# Designing a minibinder for a universal stress protein family protein

Target sequence: MDVLMGLGGSDESIKTLRRTIERTREVDDDLTVAILEKPESKRSQEEMREQAEELLDGTDIDADIVELEGDPGSALVDYAEQGEFDQLVIGGGTLSPMGKIQLGPITEFVLLNAPTTVKLVR

Starting binder sequence: MVKAIFELYIVSEKDGITRYALFFVLEDETEITIFAKNVYTKLSPEEMVAKGDEILQEILEKDPDITDAEITEVKVIDLR

Predicted complex (target, then binder):
Amino acid sequence: MDVLMGLGGSDESIKTLRRTIERTREVDDDLTVAILEKPESKRSQEEMREQAEELLDGTDIDADIVELEGDPGSALVDYAEQGEFDQLVIGGGTLSPMGKIQLGPITEFVLLNAPTTVKLVR
Amino acid sequence: MVKAIFELYIVSEKDGITRYALFFVLEDETEITIFAKNVYTKLSPEEMVAKGDEILQEILEKDPDITDAEITEVKVIDLR
């Protein structure tokens, strides 16, 4: 399975990356990590690339890392469309005390517009 | 066994083709996973609901991290 994962620079996004790497190892998937451009993010694209490389260094998988420019949701959906991926993985969503999932605008856009099956991991 | 909520959004219709957004919300004791898929089809909402189990099974066959799931609730939301 060809998997694309969007990496947005939050702690939740890094957690999702770690889990996605674990799954990639278990099922012998092909992984591409797409680093999103989010100016207000806690992590720069350089920091996100370093984190991704560090996590991958501890494994035997050979994943591609790409940096996307422009609007994060649009860029991710467009990239998924061009690459013919089987699944798009994103982190996100916070459970409220009442158990409802709250999605950010980028996540909601991706879920509604992606050409692939999207997996949201919390 | 994981319980799934199937949410079917009727997004738009053009030239007899309906755009559906399908969400399968899976919750075990500690984690929530959502699978989402966009489908363009001539099928009616009722026919799409009937296909929910088949579509979820196809998704789960490719994702060995998730055990078997059963759709226990269906929601149809019309956004047209």

All structures and outcomes described here are computed predictions, plausible but untested by experiment.

## Design 1

Problem: What happens when Phe23, on the binder's second strand, is mutated to Trp?

Solution: The modelled interface improves. Phe23 rests against the target's helical Leu111 and Leu112, and Trp23 keeps both while reaching Leu103 in a loop. Fuller coverage of this hydrophobic patch probably outweighs the loss of a hydrogen bond from binder Asn38 to the target's Leu112 backbone. This design becomes the template, the best so far, on which further mutations are made.

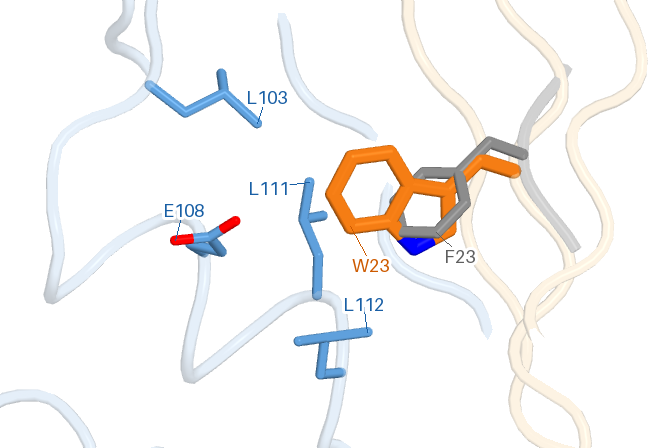
Phe23 to Trp, with the old side chain gray, the new one orange, and target Leu103, Glu108, Leu111 and Leu112 blue. Each close-up shows one of several predicted models, with close polar atoms joined by dashes; the text counts only contacts that most of the models share.

## Design 2

Problem: How does the template respond to Ile32 to Val on the third strand, plus Ile59 to Ser in the helix?

Solution: The design ranks lower. Val32 still meets target Ile101, but Ser59 only grazes target Thr117, where Ile59 fits closely. Reduced nonpolar contact is a plausible cause, although neither mutation is tested alone. Neither is kept.

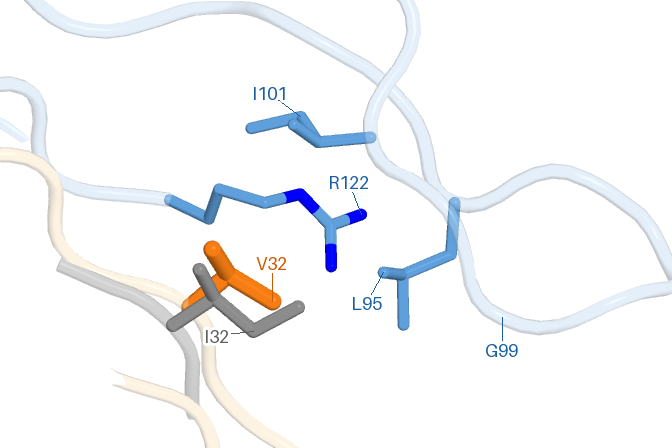
Ile32 to Val beside target Leu95, Gly99, Ile101 and Arg122.

## Design 3

Problem: What follows from Ala21 to Ser on the binder's second strand and Thr30 to Gly in a loop?

Solution: This is expected to be a stronger binder. Ala21 hardly reaches target Leu112, whereas serine adds a hydroxyl and hydrogen-bonds to the backbone of target Leu111. That bond may explain the gain, though position 30, without lasting target contact in either form, could contribute indirectly. Both mutations join the template.

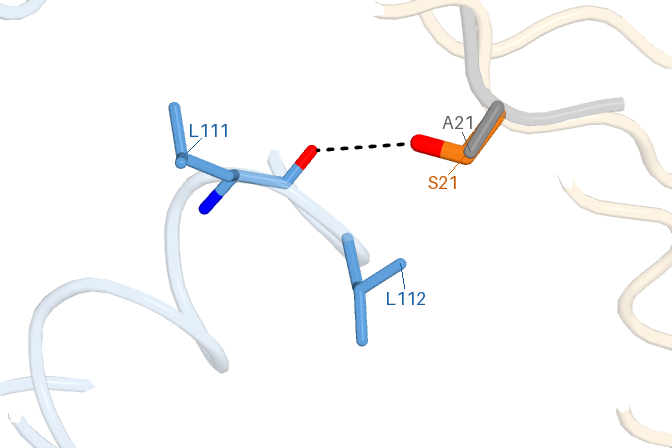
Ala21 to Ser near target Leu111 and Leu112.

## Design 4

Problem: The binder takes Asn38 to Leu on its third strand and Pro64 to Leu in a loop. How does it fare?

Solution: The modelled interface deteriorates, so the template stands. Asn38 hydrogen-bonds to the target backbone at Leu111 and Ala114. Leu38 lies against target Leu112 and Asn113, but its side chain cannot form such bonds. Leu64 merely brushes target Arg23, while Pro64 nestles against Arg23 and Val27. Either loss could be responsible.

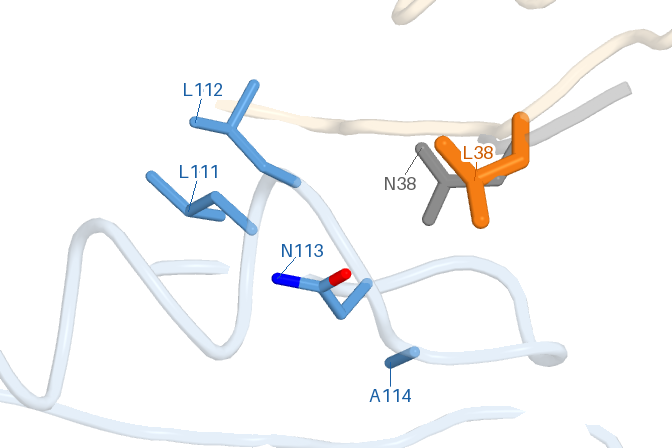
Asn38 to Leu with target Leu111, Leu112, Asn113 and Ala114.

## Design 5

Problem: What is the effect of shrinking one binder strand residue, Trp23 to Val, while enlarging another, Phe35 to Trp?

Solution: The design ranks far lower and is dropped. Val23 loses hold of the target's leucine patch. Trp35 adds target Gln87 and Thr117 to the existing Lys119 contact, and binder Asp63 gains a salt bridge to target Arg23. These additions apparently cannot replace the ring at position 23, though Trp35 may carry its own cost.

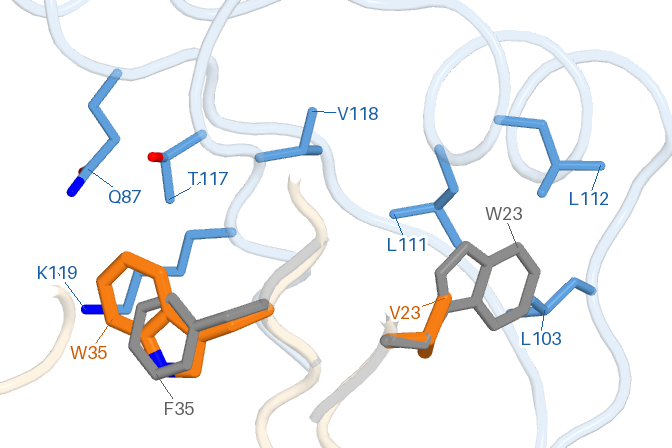
Trp23 to Val and Phe35 to Trp among target residues including Gln87, Leu103, Leu111, Leu112 and Lys119.

## Design 6

Problem: How do Ile34 to Ser and Asn38 to Thr, both on the binder's third strand, affect the prediction?

Solution: A much weaker binder is expected, and the model cannot place it reliably. In the template, Ile34 meets target Leu120 through both side-chain packing and a backbone hydrogen bond, while Asn38 bonds to the target backbone. The mutations may undermine these anchors, but their own contacts are unknown. Both are discarded.

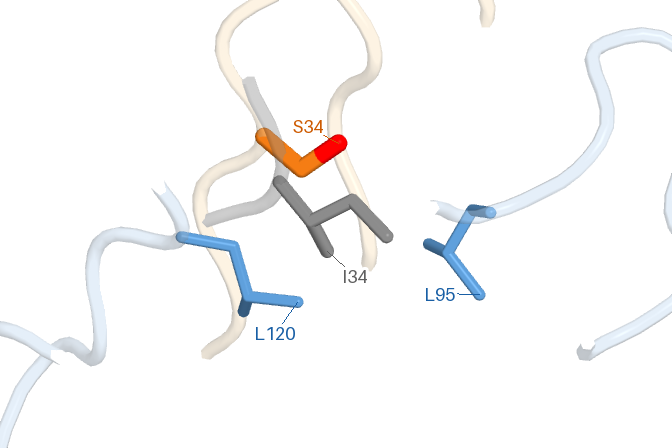
Ile34 to Ser with target Leu95 and Leu120.

## Design 7

Problem: Within the binder's helix, what do Val49 to Ile and Asp53 to Ala do?

Solution: The design ranks higher and becomes the template. Neither position has a stable target contact before or after, so the contacts do not explain the result. Alanine generally suits helices, but a benefit to the fold is only a conjecture.

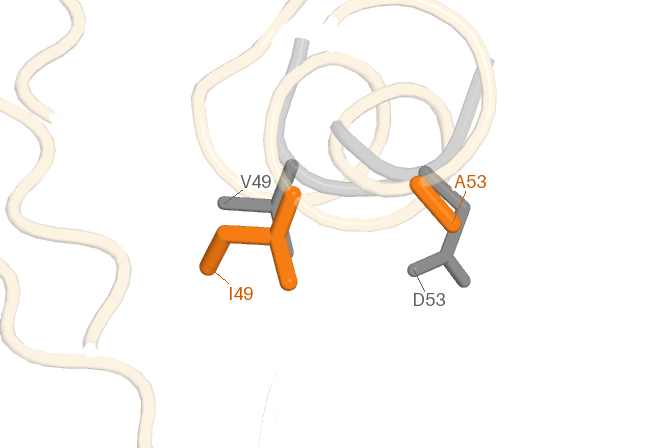
Val49 to Ile and Asp53 to Ala, with no target residue near enough to show.

## Design 8

Problem: What comes of removing a charge from a binder loop with Asp63 to Leu?

Solution: The modelled interface deteriorates sharply. Asp63 forms a salt bridge with target Lys119, whereas Leu63 makes only glancing contact with target Arg23. Because this mutation stands alone, it suggests that a carboxylate is valuable beside these positive residues. Asp63 stays.

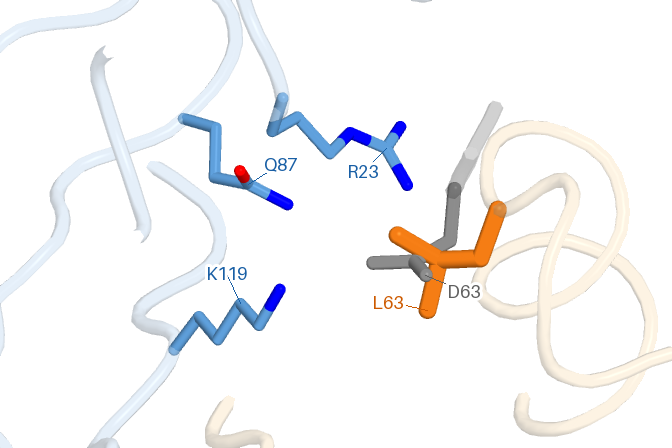
Asp63 to Leu near target Arg23, Gln87 and Lys119.

## Design 9

Problem: Where does the binder rank with Leu26 to Phe on its second strand and Lys62 to Arg in its helix?

Solution: It ranks lower, leaving the template unchanged. Position 26 remains off the interface. Arg62 keeps the contact with target Met1 and adds a salt bridge to Asp86, and binder Ile32 gains a backbone hydrogen bond with target Arg122. However, binder Ile34 loses its packing against target Ile101 and Leu120, which may cost more than the polar contacts return.

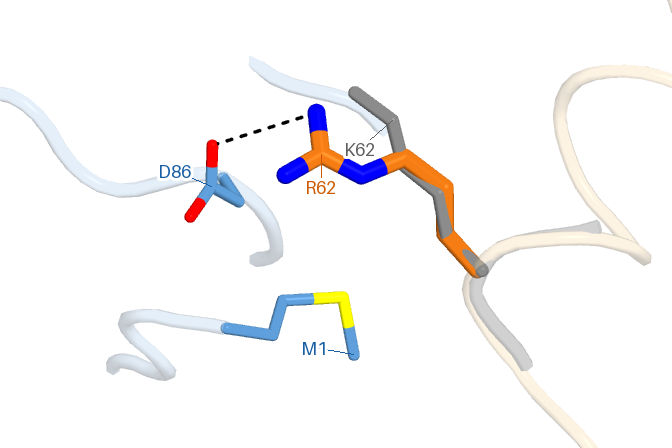
Lys62 to Arg beside target Met1 and Asp86.

## Design 10

Problem: What results from Glu7 to Lys on the binder's first strand together with Asp65 to Glu in a loop?

Solution: The result is expected to be a weaker binder and is set aside. Like Asp65, Glu65 forms salt bridges with target Arg23 and Lys119. It also pairs with target Arg19 and escapes the like charge of target Glu26, while binder Asp63 gains packing against Lys119. Position 7 has no steady contact either way. These seemingly favorable contacts leave the decline unexplained.

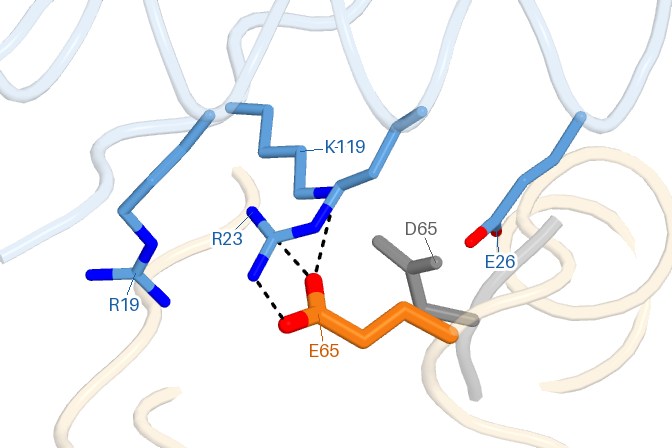
Asp65 to Glu amid target Arg19, Arg23, Glu26 and Lys119.

## Design 11

Problem: Suppose the binder's tryptophan moves to the next strand, through Trp23 to Phe and Ile34 to Trp. What happens?

Solution: The design ranks much lower and is not kept. Phe23 holds target Leu111 but gives up Leu103 and Leu112. Trp34 preserves the contacts with target Ile101 and Leu120, backbone bond included, and adds Arg122. Design 1 implicates the smaller ring at position 23, though extra bulk at 34 may also hurt.

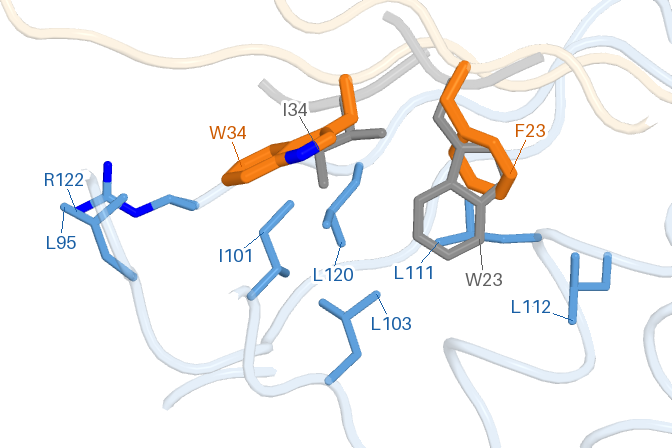
Trp23 to Phe and Ile34 to Trp with target residues including Ile101, Leu103, Leu111, Leu112 and Leu120.

## Design 12

Problem: How does the binder fare with Phe35 to Lys on the third strand and Asp65 to Arg in a loop?

Solution: Its modelled interface deteriorates greatly. Phe35 leans on target Lys119, while Lys35 only skims Thr117 and Val118. Arg65 puts positive charge beside target Arg23 and Lys119, probably turning attraction into repulsion. Binder Tyr9 and Ile34 gain some packing, but Asn38, Ile59 and Lys62 lose theirs. The template is retained.

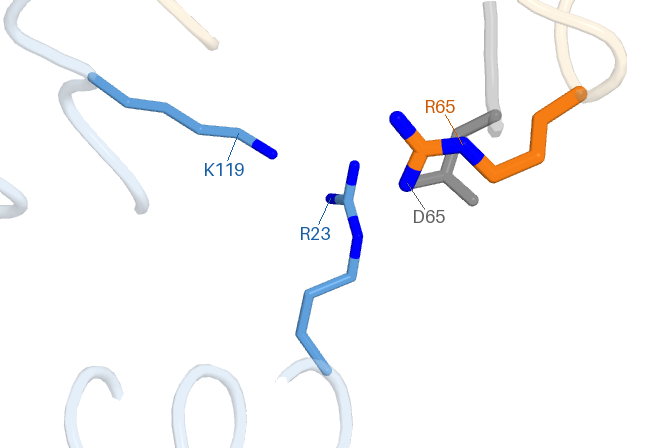
Asp65 to Arg near target Arg23 and Lys119, with the old binder overlaid on the new pose.

## Design 13

Problem: What does Trp23 to Met, a flexible hydrophobic replacement on the second strand, do to the binder?

Solution: It is expected to be a far weaker binder. Met23 makes no lasting contact with target Leu103, Leu111 or Leu112, and binder Asn38 also stops packing against Leu112. A new salt bridge from binder Asp63 to target Arg23 does not compensate. Hydrophobicity alone seems insufficient, and Trp23 remains.

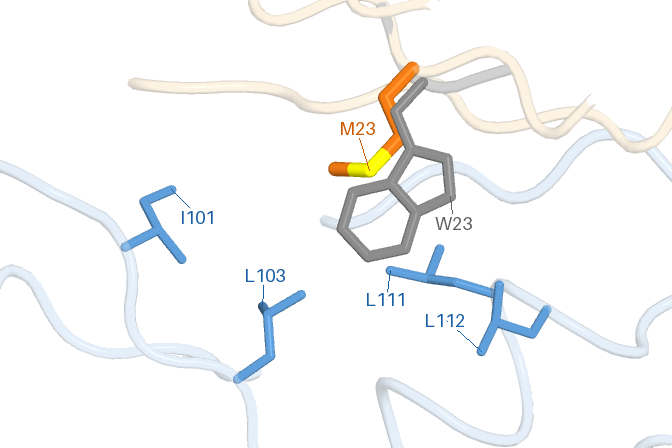
Trp23 to Met with target Ile101, Leu103, Leu111 and Leu112.

## Design 14

Problem: How do Glu7 to Phe and Phe35 to Ile, on the binder's first and third strands, change its ranking?

Solution: It ranks lower, and neither mutation is carried forward. Phe7 reaches target Ile101, and binder Val25, Glu27 and Asp63 gain contacts too. Yet Ile35 has only a faint touch on target Thr117, Val118 and Lys119, and binder Lys62 leaves target Met1. Losing the flat ring against Lys119 may outweigh the gains.

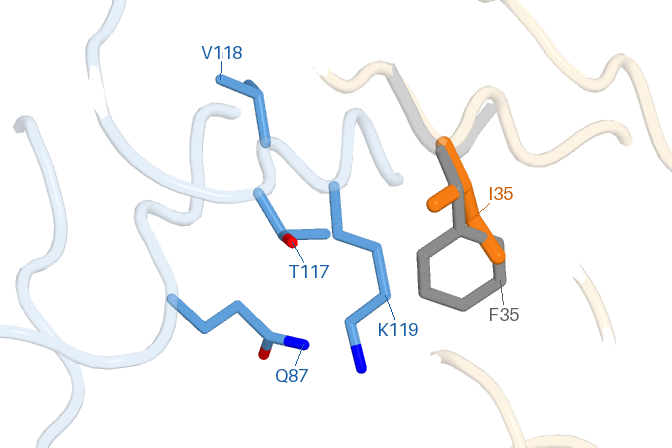
Phe35 to Ile near target Gln87, Thr117, Val118 and Lys119.

## Design 15

Problem: What happens when Ser21 to Ala restores a starting residue on the binder's second strand?

Solution: The design ranks far lower, so Ser21 stays. The contacts change little: in this template Ser21 lightly touches target Leu111 and Leu112, and Ala21 just grazes Leu112. Alanine cannot make the hydroxyl bond suggested by design 3, but that bond is absent from this template's model, so the explanation is tentative.

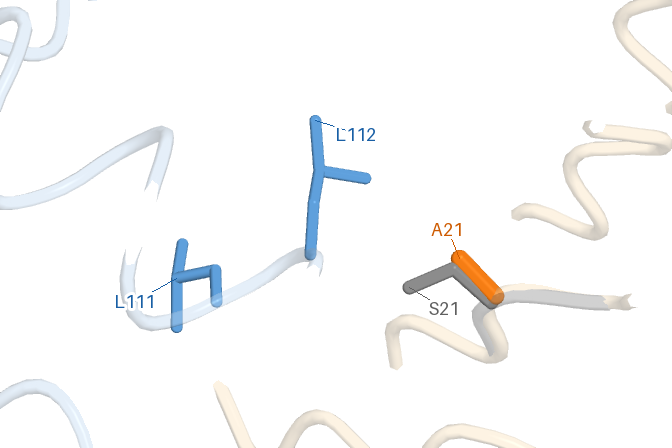
Ser21 to Ala beside target Leu111 and Leu112.

## Design 16

Problem: What is predicted for Arg19 to Asn on the binder's second strand, combined with Asp65 to Trp in a loop?

Solution: A weaker binder is expected. Binder Arg19 hydrogen-bonds to target Asn113 and the Leu112 backbone, which the shorter Asn19 fails to reach. Trp65 lies against target Arg23 and hydrogen-bonds to Glu26, but forfeits the salt bridges to Arg23 and Lys119. Both losses could matter, and the template is unchanged.

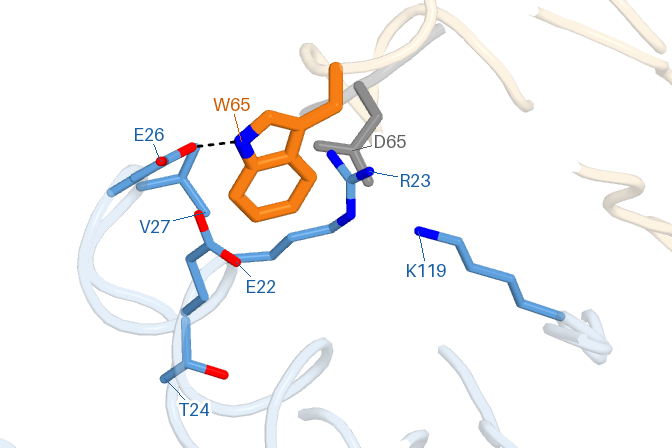
Asp65 to Trp among target residues including Arg23, Glu26, Val27 and Lys119.

## Design 17

Problem: What if Asp65 to Trp is instead paired with Phe35 to Tyr on the binder's third strand?

Solution: The modelled interface deteriorates, and the pair is dropped. Tyr35 meets target Lys119 as Phe35 does. Trp65 rests against target Arg23 and Lys119, and binder Asp63 gains a hydrogen bond to target Gln87. The missing salt bridges at position 65 are a likely cause, although the tyrosine cannot be ruled out.

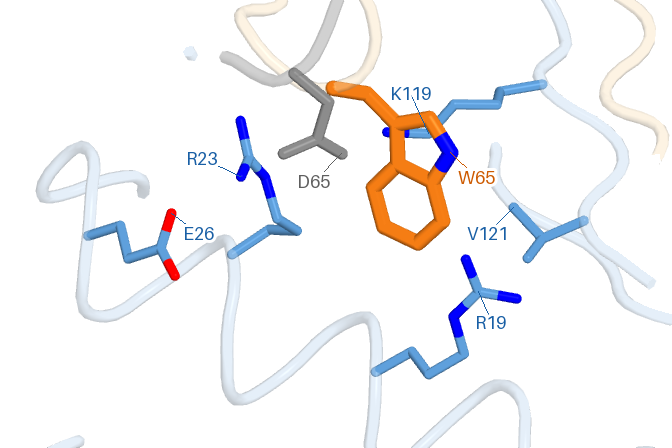
Asp65 to Trp with target Arg19, Arg23, Glu26, Lys119 and Val121.

## Design 18

Problem: How does a branched side chain serve the binder's second strand in Trp23 to Ile?

Solution: This design ranks much lower and is discarded. Ile23 fails to engage the target's leucine patch, and binder Arg19 loses its hydrogen bond to target Asn113. Like valine and methionine, isoleucine appears to lack the broad surface that tryptophan spreads over the patch.

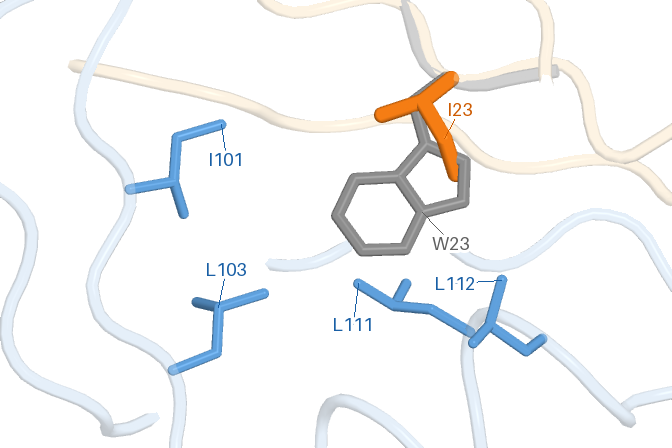
Trp23 to Ile near target Ile101, Leu103, Leu111 and Leu112.

## Design 19

Problem: What follows from Tyr9 to Lys on the binder's first strand and Tyr40 to Arg on its third?

Solution: The design is expected to be a stronger binder, and both mutations are kept. Neither tyrosine contacts the target consistently. Lys9 just reaches target Leu112, and Arg40 stays off the interface, so the contacts offer little explanation.

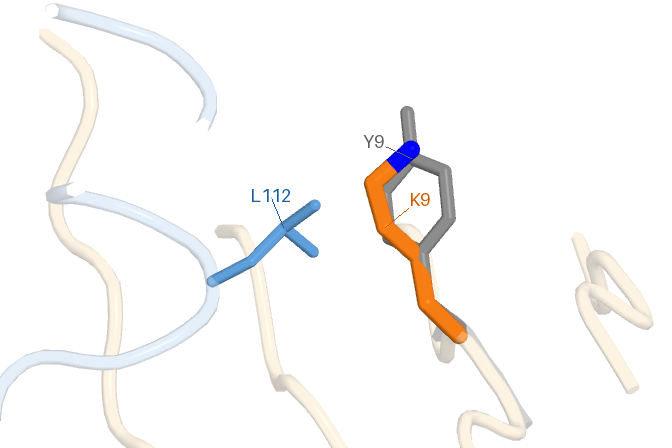
Tyr9 to Lys beside target Leu112.

## What the target wants from a binder

Design 19 is the best overall, ranking far higher than the start, with a confidently predicted interface. It carries Tyr9 to Lys, Ala21 to Ser, Phe23 to Trp, Thr30 to Gly, Tyr40 to Arg, Val49 to Ile and Asp53 to Ala.

Final binder sequence: MVKAIFELKIVSEKDGITRYSLWFVLEDEGEITIFAKNVRTKLSPEEMIAKGAEILQEILEKDPDITDAEITEVKVIDLR

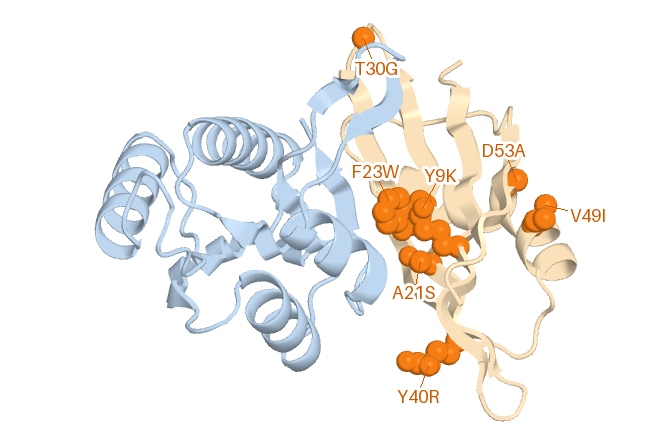
The final complex, with the target pale blue, the binder pale orange and side chains that differ from the start as orange spheres.

The predictions favor a binder strand that pairs with the target's own, through backbone bonds from Ile34 and Ala36 to target Leu120 and Val118. Nonpolar side chains accompany the pairing: binder Ile32 and Ile34 cover target Leu95, Ile101 and Leu120, and Phe35 lies against target Lys119.

At the target's Leu103, Leu111 and Leu112, they favor the large aromatic ring of binder Trp23. Nearby, binder Arg19, Ser21 and Asn38 supply hydrogen bonds to the target backbone. Opposite the target's positive Arg23 and Lys119, they favor the short acidic side chains of binder Asp63 and Asp65.

The predictions argue most directly against a smaller residue at binder position 23, alanine at 21 and leucine at 63. Paired mutations also counsel against replacing Ile34, Phe35, Asn38 or Asp65, especially with positive charge at 65. New contacts gained at the expense of these anchors do not yield a higher-ranking design.